How does a small protein grip a surface where greasy side chains lie beside backbone groups and charges that are content in water? Whatever it covers, it must compensate for the water it displaces. Our target is a serine/threonine protein phosphatase from Aeromonas, possibly a single domain of it. The structures and binding effects are all computed, not measured, and could be mistaken.

The target: MGDLTDRGPDCTAALEWLAKPWFHPVCGNHDDYVCRYESCDRENWIQNGGGWFQQLTPDEQAAFAAHYRTLPLAIEVATPAGPVGLLHADCPFPSWQGLLDQLDAGVSGGRLRAIKNVCLWSRRRIERLDESGVEDLVALVVGHTPVGLPARLGNVYYIDTGGWYPDEGGFFTLLDLHTLMPLPPGTVR

Our starting minibinder, 65 residues long: MSRRRSSTDVLVANAHVPIPAGGSADLRLYIPDDDDDDDDGVRVLDITITRDGDDLHVETRRRRR

Co-folded model of the target and the binder:
Amino acid sequence: MGDLTDRGPDCTAALEWLAKPWFHPVCGNHDDYVCRYESCDRENWIQNGGGWFQQLTPDEQAAFAAHYRTLPLAIEVATPAGPVGLLHADCPFPSWQGLLDQLDAGVSGGRLRAIKNVCLWSRRRIERLDESGVEDLVALVVGHTPVGLPARLGNVYYIDTGGWYPDEGGFFTLLDLHTLMPLPPGTVR
Amino acid sequence: MSRRRSSTDVLVANAHVPIPAGGSADLRLYIPDDDDDDDDGVRVLDITITRDGDDLHVETRRRRR
Repeated sequence: MGDLTDRGPDCTAALEWLAKPWFHPVCGNHDDYVCRYESCDRENWIQNGGGWFQQLTPDEQAAFAAHYRTLPLAIEVATPAGPVGLLHADCPFPSWQGLLDQLDAGVSGGRLRAIKNVCLWSRRRIERLDESGVEDLVALVVGHTPVGLPARLGNVYYIDTGGWYPDEGGFFTLLDLHTLMPLPPGTVR
Repeated sequence: MSRRRSSTDVLVANAHVPIPAGGSADLRLYIPDDDDDDDDGVRVLDITITRDGDDLHVETRRRRR
């Protein structure tokens, strides 16, 4: 399943959302499959909800990938309290500046792939209940690992509350980056 | 008011940045320059989103390494 919550694999709908000035998503692990569709492990992708993409024509696949390749791996948001970082899963370094230094240095393919793998897939922090946090940030906000309610480990905020599984009590969480408080359920504009 | 955007606009790792009237938000985006197996470098974009009443104006600048 892609990290965009569109209920259909409509290329036009995804592109319309990406054009909106208020909509700035990070690249998720499912979005990265789209970016690398020609070379990724398709059997693993299909097992993880990628069947919708396999039904597209080659031209549609290429168009989808071209737009998804514009998605940022990381976003830094300036706030009055300081910088807030956004990643899909986790930060591979104990500090945000450590990540930024690698990204700014123009890392090579193998090293970049290792960094991306942690950013997109790692569940190690939450599985170990690691509260050490990420330096040089007011907060790091991530999804990827579903939680029953928004949770925090150190300054790392987990806000994936299972929005695509409402029958199991899931809901979408929006976190206000100035207050670091979740908005009440059902108040999405 | 249409509800189309609110029902389908949430990402799993979504966040909300409040922008007061006459204010702005500053984002820095790190986008991999993915050329297959030889990924070299990351593109950095600075985005300023300015609120003017009910309108949002977006200014994007690509930073050079």

The binder's second strand pairs with the target's backbone at L175 and L177, and its third runs along target residues 73 to 78. Every replacement we follow is in the binder.

## Candidate 1

Here is the binder carrying D9V+L11I+V17L+L27A, predicted to bind about as well as the start. In the first strand, I11 adds backbone hydrogen bonds to target W22 and H24. L17 keeps valine's contacts, while the shorter A27 lets go of target H24. Gains and losses may cancel, and we keep the starting design.

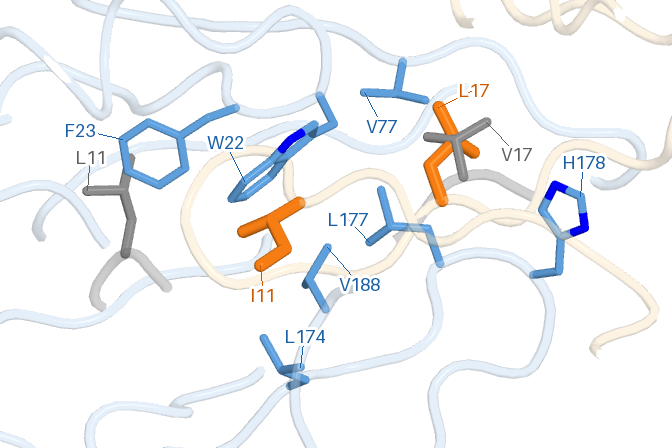
L11I and V17L near target W22, F23, V77 and L177, with old side chains gray, new ones orange and target residues blue. These views use one predicted model apiece and draw its polar contacts as dashes; a bond that most other predictions lack is treated as absent in the text.

## Candidate 2

Binding with L11I+N14G+D38P is predicted to improve. I11 again bonds to the target's backbone and now touches its L174, while binder V12 and A13 gain contacts. Loop residues G14 and P38 only graze the target, so they may act through backbone shape. We cannot apportion the credit, and all three carry forward.

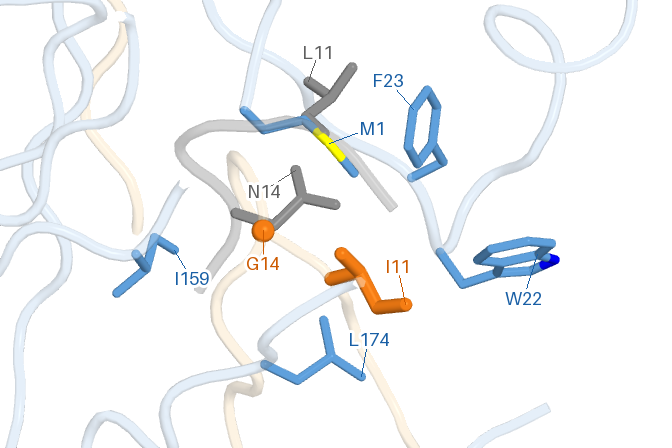
L11I and N14G beside target M1, W22, F23, I159 and L174.

## Candidate 3

Next comes V12S+L27N, a predicted regression from the best design so far. V12 lay against target I75 and L86, and L27 against H24 and V77. Their polar successors make only glancing contact, the binder shifts, and I11 loses target W22. These spots probably suit hydrocarbon better than groups needing hydrogen-bond partners.

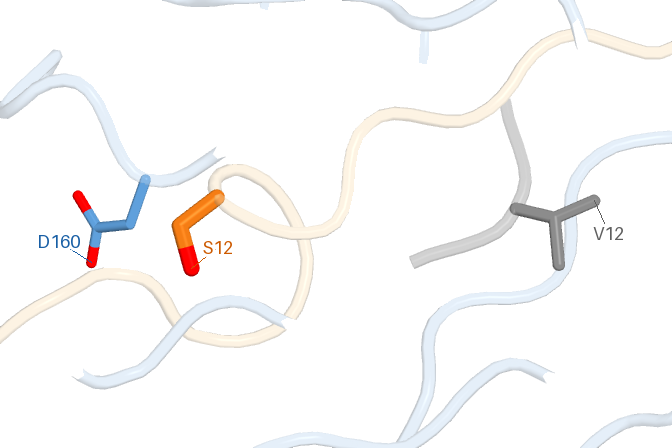
V12S with target D160.

## Candidate 4

P32D+I49Y is neutral for predicted binding. D32 gives up proline's contact with target L73 for a salt bridge to K116. Y49 hydrogen-bonds to target P21 and H24, where isoleucine simply rested against H24. The new bonds may only repay the cost of shedding water, and neither replacement stays.

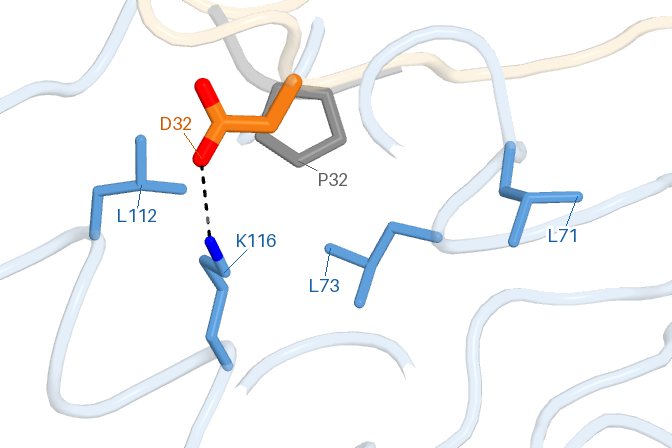
P32D among target L71, L73, L112 and K116.

## Candidate 5

The binder carrying H16A+I31V+P32A+D33N outperforms the best design so far in predicted binding. A16 loses histidine's contacts with target D176 and L183, but keeps the strand pairing and meets L174. V31 retains isoleucine's partners. A32, which unlike proline has a backbone NH, adds a backbone hydrogen bond to target K116 and touches L112. N33 reaches the backbone of target R69, where aspartate had no steady partner. We keep all four, without knowing which matters most.

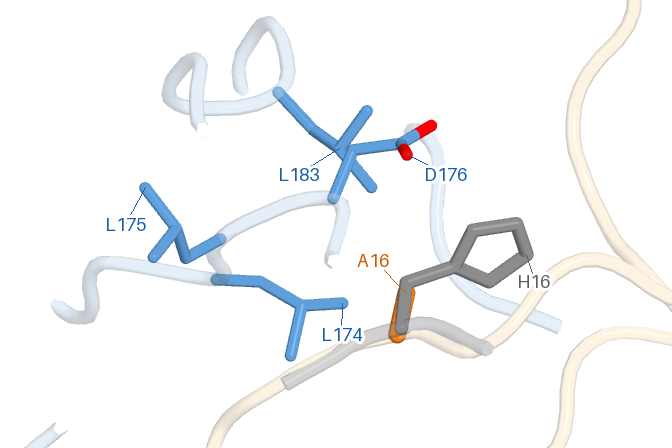
H16A beside target L174, L175, D176 and L183.

## Candidate 6

With R5W+A13K+D34E+L56Q, we expect binding to worsen. A13 nestled against target V26 and L86. Lysine stretches to H88 and loses the backbone bond to H24, perhaps because it is too long for this spot. Q56 largely releases target W22, which leucine covered. W5's new contact with W22 and E34's added salt bridge to target R113 do not rescue the set.

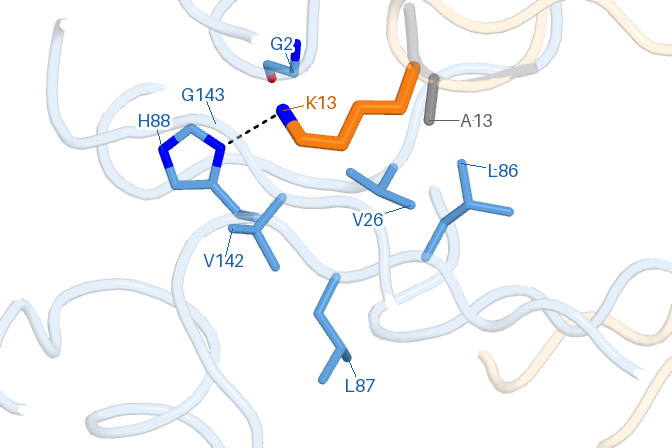
A13K among target V26, L86, L87, H88 and V142.

## Candidate 7

Now S6W+A13L+L27M+Y30V: a predicted step back from the best design so far. Like lysine, leucine at 13 loses the backbone bond to target H24, suggesting that size matters there. V30 preserves the strand pairing but cannot reach target L100 and L103 as tyrosine did. Both losses could contribute, despite added contacts from W6 and M27.

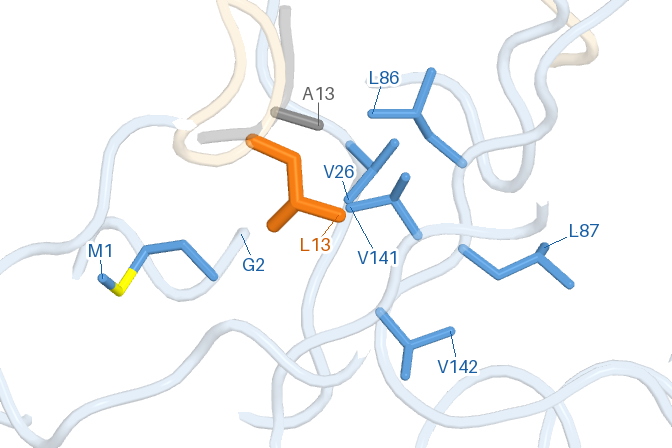
A13L among target M1, V26, L86 and V142.

## Candidate 8

D9E+D26E+V31I+R64P is predicted to make no real difference. E26 keeps the backbone bond to target A78, and I31 touches target T70, L71 and P72 just as valine did. E9 approaches the like-charged target D176 without evident penalty, and position 64 stays out of contact. Nothing carries forward.

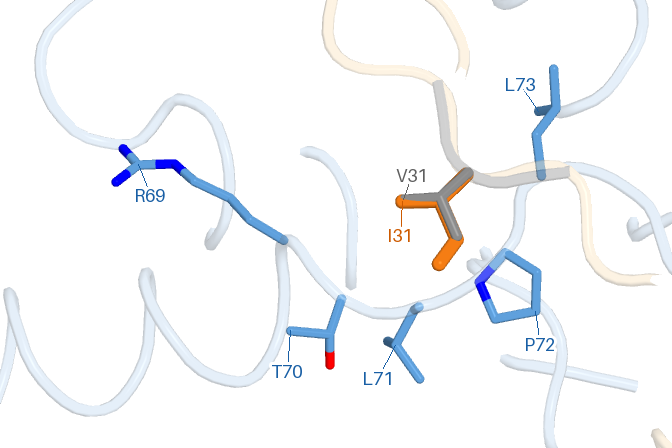
V31I along target T70, L71 and P72.

## Candidate 9

Take the binder carrying G41A+L45F, which is predicted to outperform the best design so far. Glycine only brushed the target, whereas A41 settles against its S108. Binder D36 also bonds to S108, and P38 and R65 meet target G106. Neither residue at 45 makes steady target contact, so any effect there is presumably indirect. The pair may steady the binder's acidic loop, and both stay.

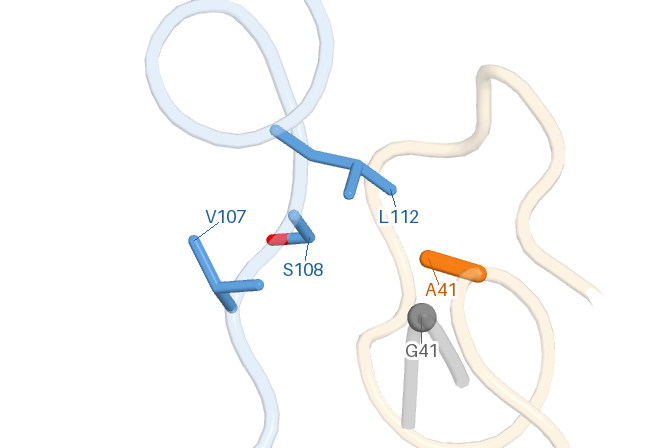
G41A beside target V107, S108 and L112.

## Candidate 10

Predicted binding with D26R+V58T holds. Despite the charge reversal, position 26 keeps its bond to target A78, which needs only backbone. T58 loosens valine's contact with target P21, and contacts elsewhere come and go. We keep neither.

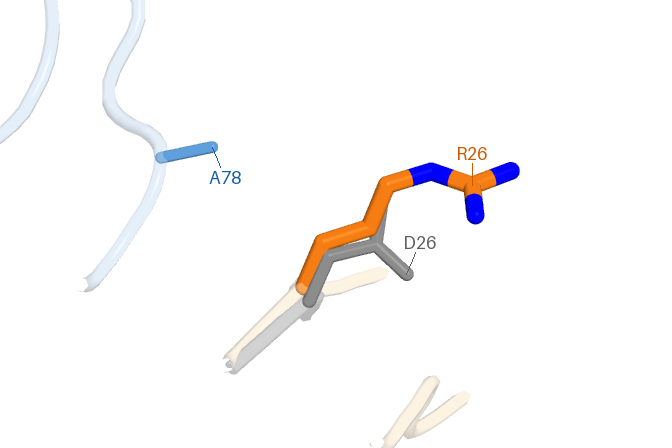
D26R beside target A78.

## Candidate 11

For V12E+L27Y+V31Q+I47Y, the prediction is a large regression from the best design so far. Position 12 leaves target I75 and L86, and its new negative charge lands near target D3 and D160. The binder shifts, and I11 loses its backbone bonds. Y27 and Q31 gain hydrogen bonds but shed greasy contacts, while Y47 meets target H24. A charge unsuited to valine's greasy seat is a plausible cause, though not isolated.

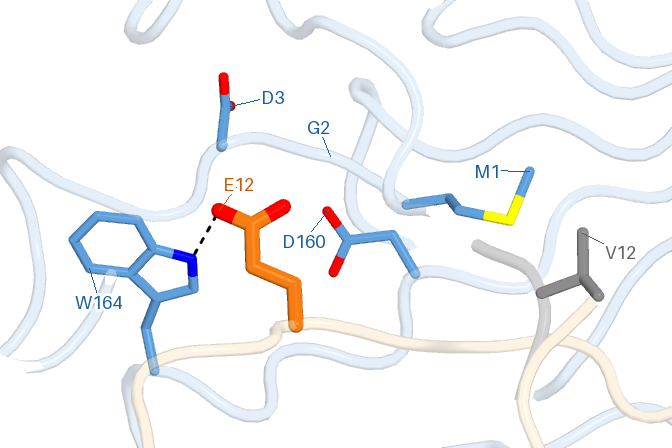
V12E near target D3, D160 and W164.

## Candidate 12

R4W+G14V+D34Q+R63H is a large loss for predicted binding. Q34 forfeits aspartate's salt bridges to target R113 and K116, and H63 forfeits arginine's to D104. V14 gains a backbone bond to target L175, but binder residues 11 to 13 lose contacts, perhaps because valine cannot bend as glycine does. W4 finds no steady partner. Lost charge pairs and a distorted loop could both contribute.

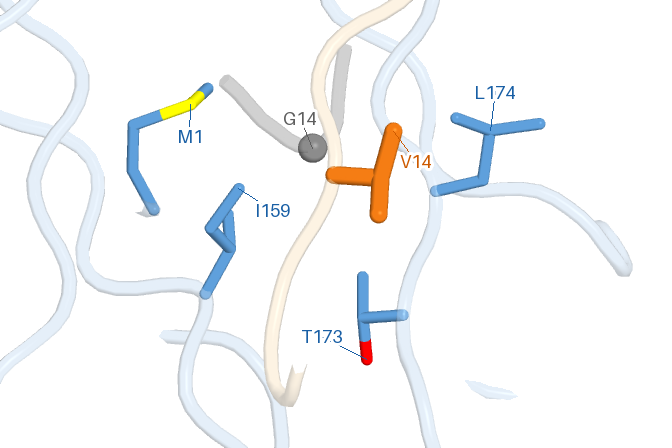
G14V beside target M1, I159, T173 and L174.

## Candidate 13

Carrying V12G+A15M, the binder matches the best design so far in predicted binding. G12 gives up target I75 and L86, but M15 reaches L86 from the second strand while keeping L177. Methionine may fill the vacated space, so valine at 12 seems dispensable in this pairing. Neither is adopted.

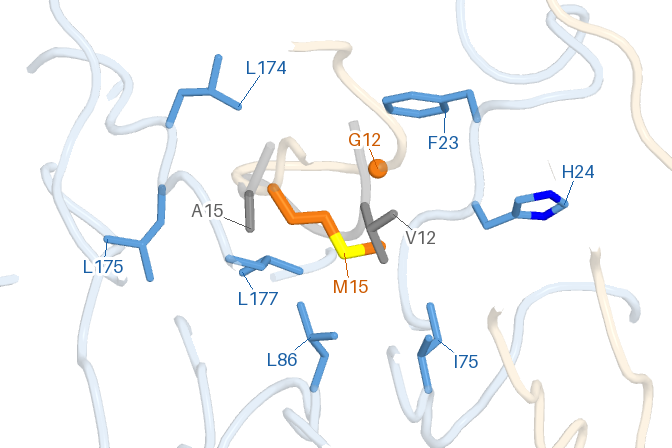
V12G and A15M among target H24, I75, L86 and L177.

## Candidate 14

Binding with V12Q+V17K+V58I is expected to worsen sharply. Q12 abandons target I75 and L86, the binder shifts, and I11's backbone bonds disappear, as they did with glutamate at 12. K17 trades valine's contact with target L177 for hydrogen bonds to A78 and H178, while I58 retains P21. Polar groups in greasy sites again seem the likely trouble.

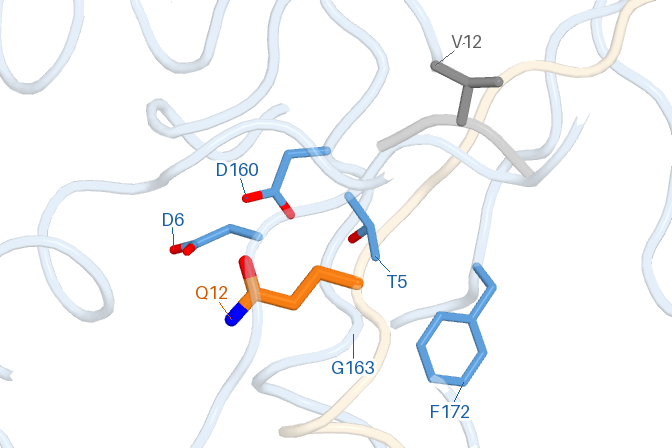
V12Q near target D160, G163 and F172.

## Candidate 15

Then A32I+V42P, with no predicted change from the best design so far. I32 keeps the backbone bond to target K116 and extends to L103, while P42 exchanges target L112 for D104. Binder residues 36, 38 and 41 lose their hold on target G106 and S108, perhaps offsetting any gain. We pass over both.

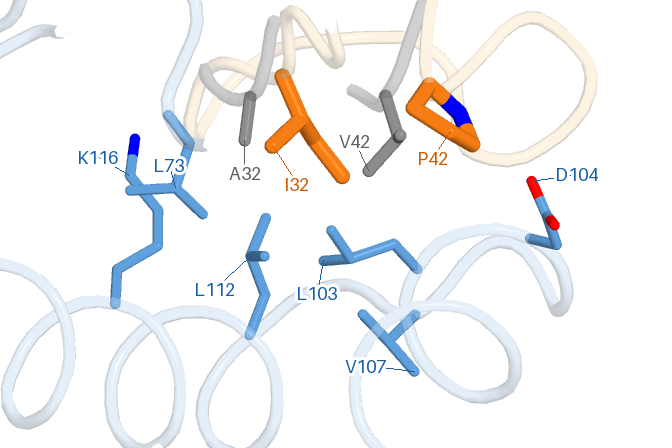
A32I and V42P among target L73, L103, D104, L112 and K116.

## Candidate 16

P18L+Y30W+I47Y is a loss for predicted binding. L18 slackens proline's contact with target H178. W30 keeps tyrosine's partners and adds a hydrogen bond to target D104, and Y47 meets H24, yet binder V10, L27 and N33 each lose a contact. The contacts do not single out a cause.

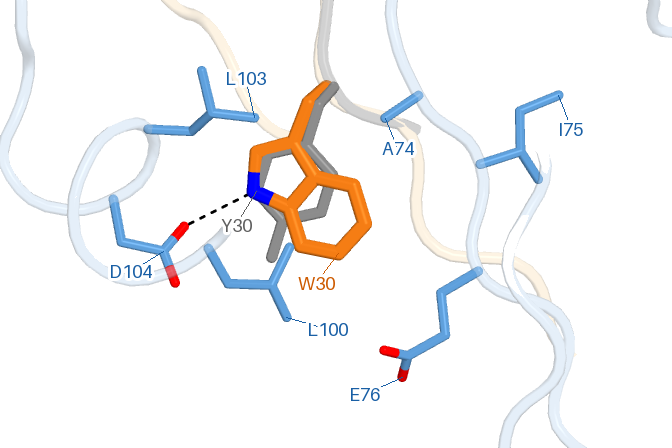
Y30W among target A74, E76, L100, L103 and D104.

## What this target asks for

The best design overall is candidate 9, which has accumulated L11I+N14G+D38P, H16A+I31V+P32A+D33N and G41A+L45F. It is predicted to bind far better than the start, with a confidently modelled interface.

Its sequence: MSRRRSSTDVIVAGAAVPIPAGGSADLRLYVANDDDDPDDAVRVFDITITRDGDDLHVETRRRRR

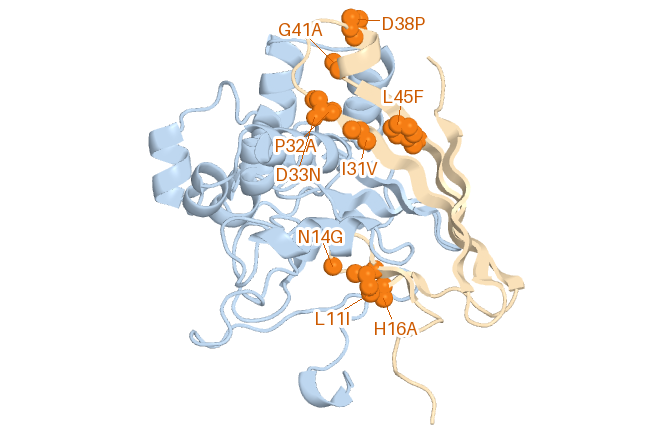
The final complex, with the target pale blue, the binder pale orange and the side chains changed from the start as orange spheres.

The predictions favor backbone pairing backed by greasy side chains, although replacements came in groups and single-position lessons remain inferences. Binder positions 11 and 13 bond to the target's backbone around H24, 16 pairs with L175 and L177, and 26, 28 and 30 run along L73 to A78.

Around that frame, the favored binder has aliphatic side chains at 11, 12, 17, 27 and 31, small residues at 13, 14, 16 and 41, and tyrosine at 30 over target L100 and L103. Alanine or isoleucine serves at 32, while 26 accepts either charge. At the rim, N33 meets the backbone of target R69, D34 pairs with target R113 and K116, and R63 with target D104.

The predictions argue against polar or charged residues at 12 and 17, bulk at 13 and 14, and stripping the rim's salt bridges. Above all, they favor preserving existing backbone bonds over adding side-chain contacts at their expense.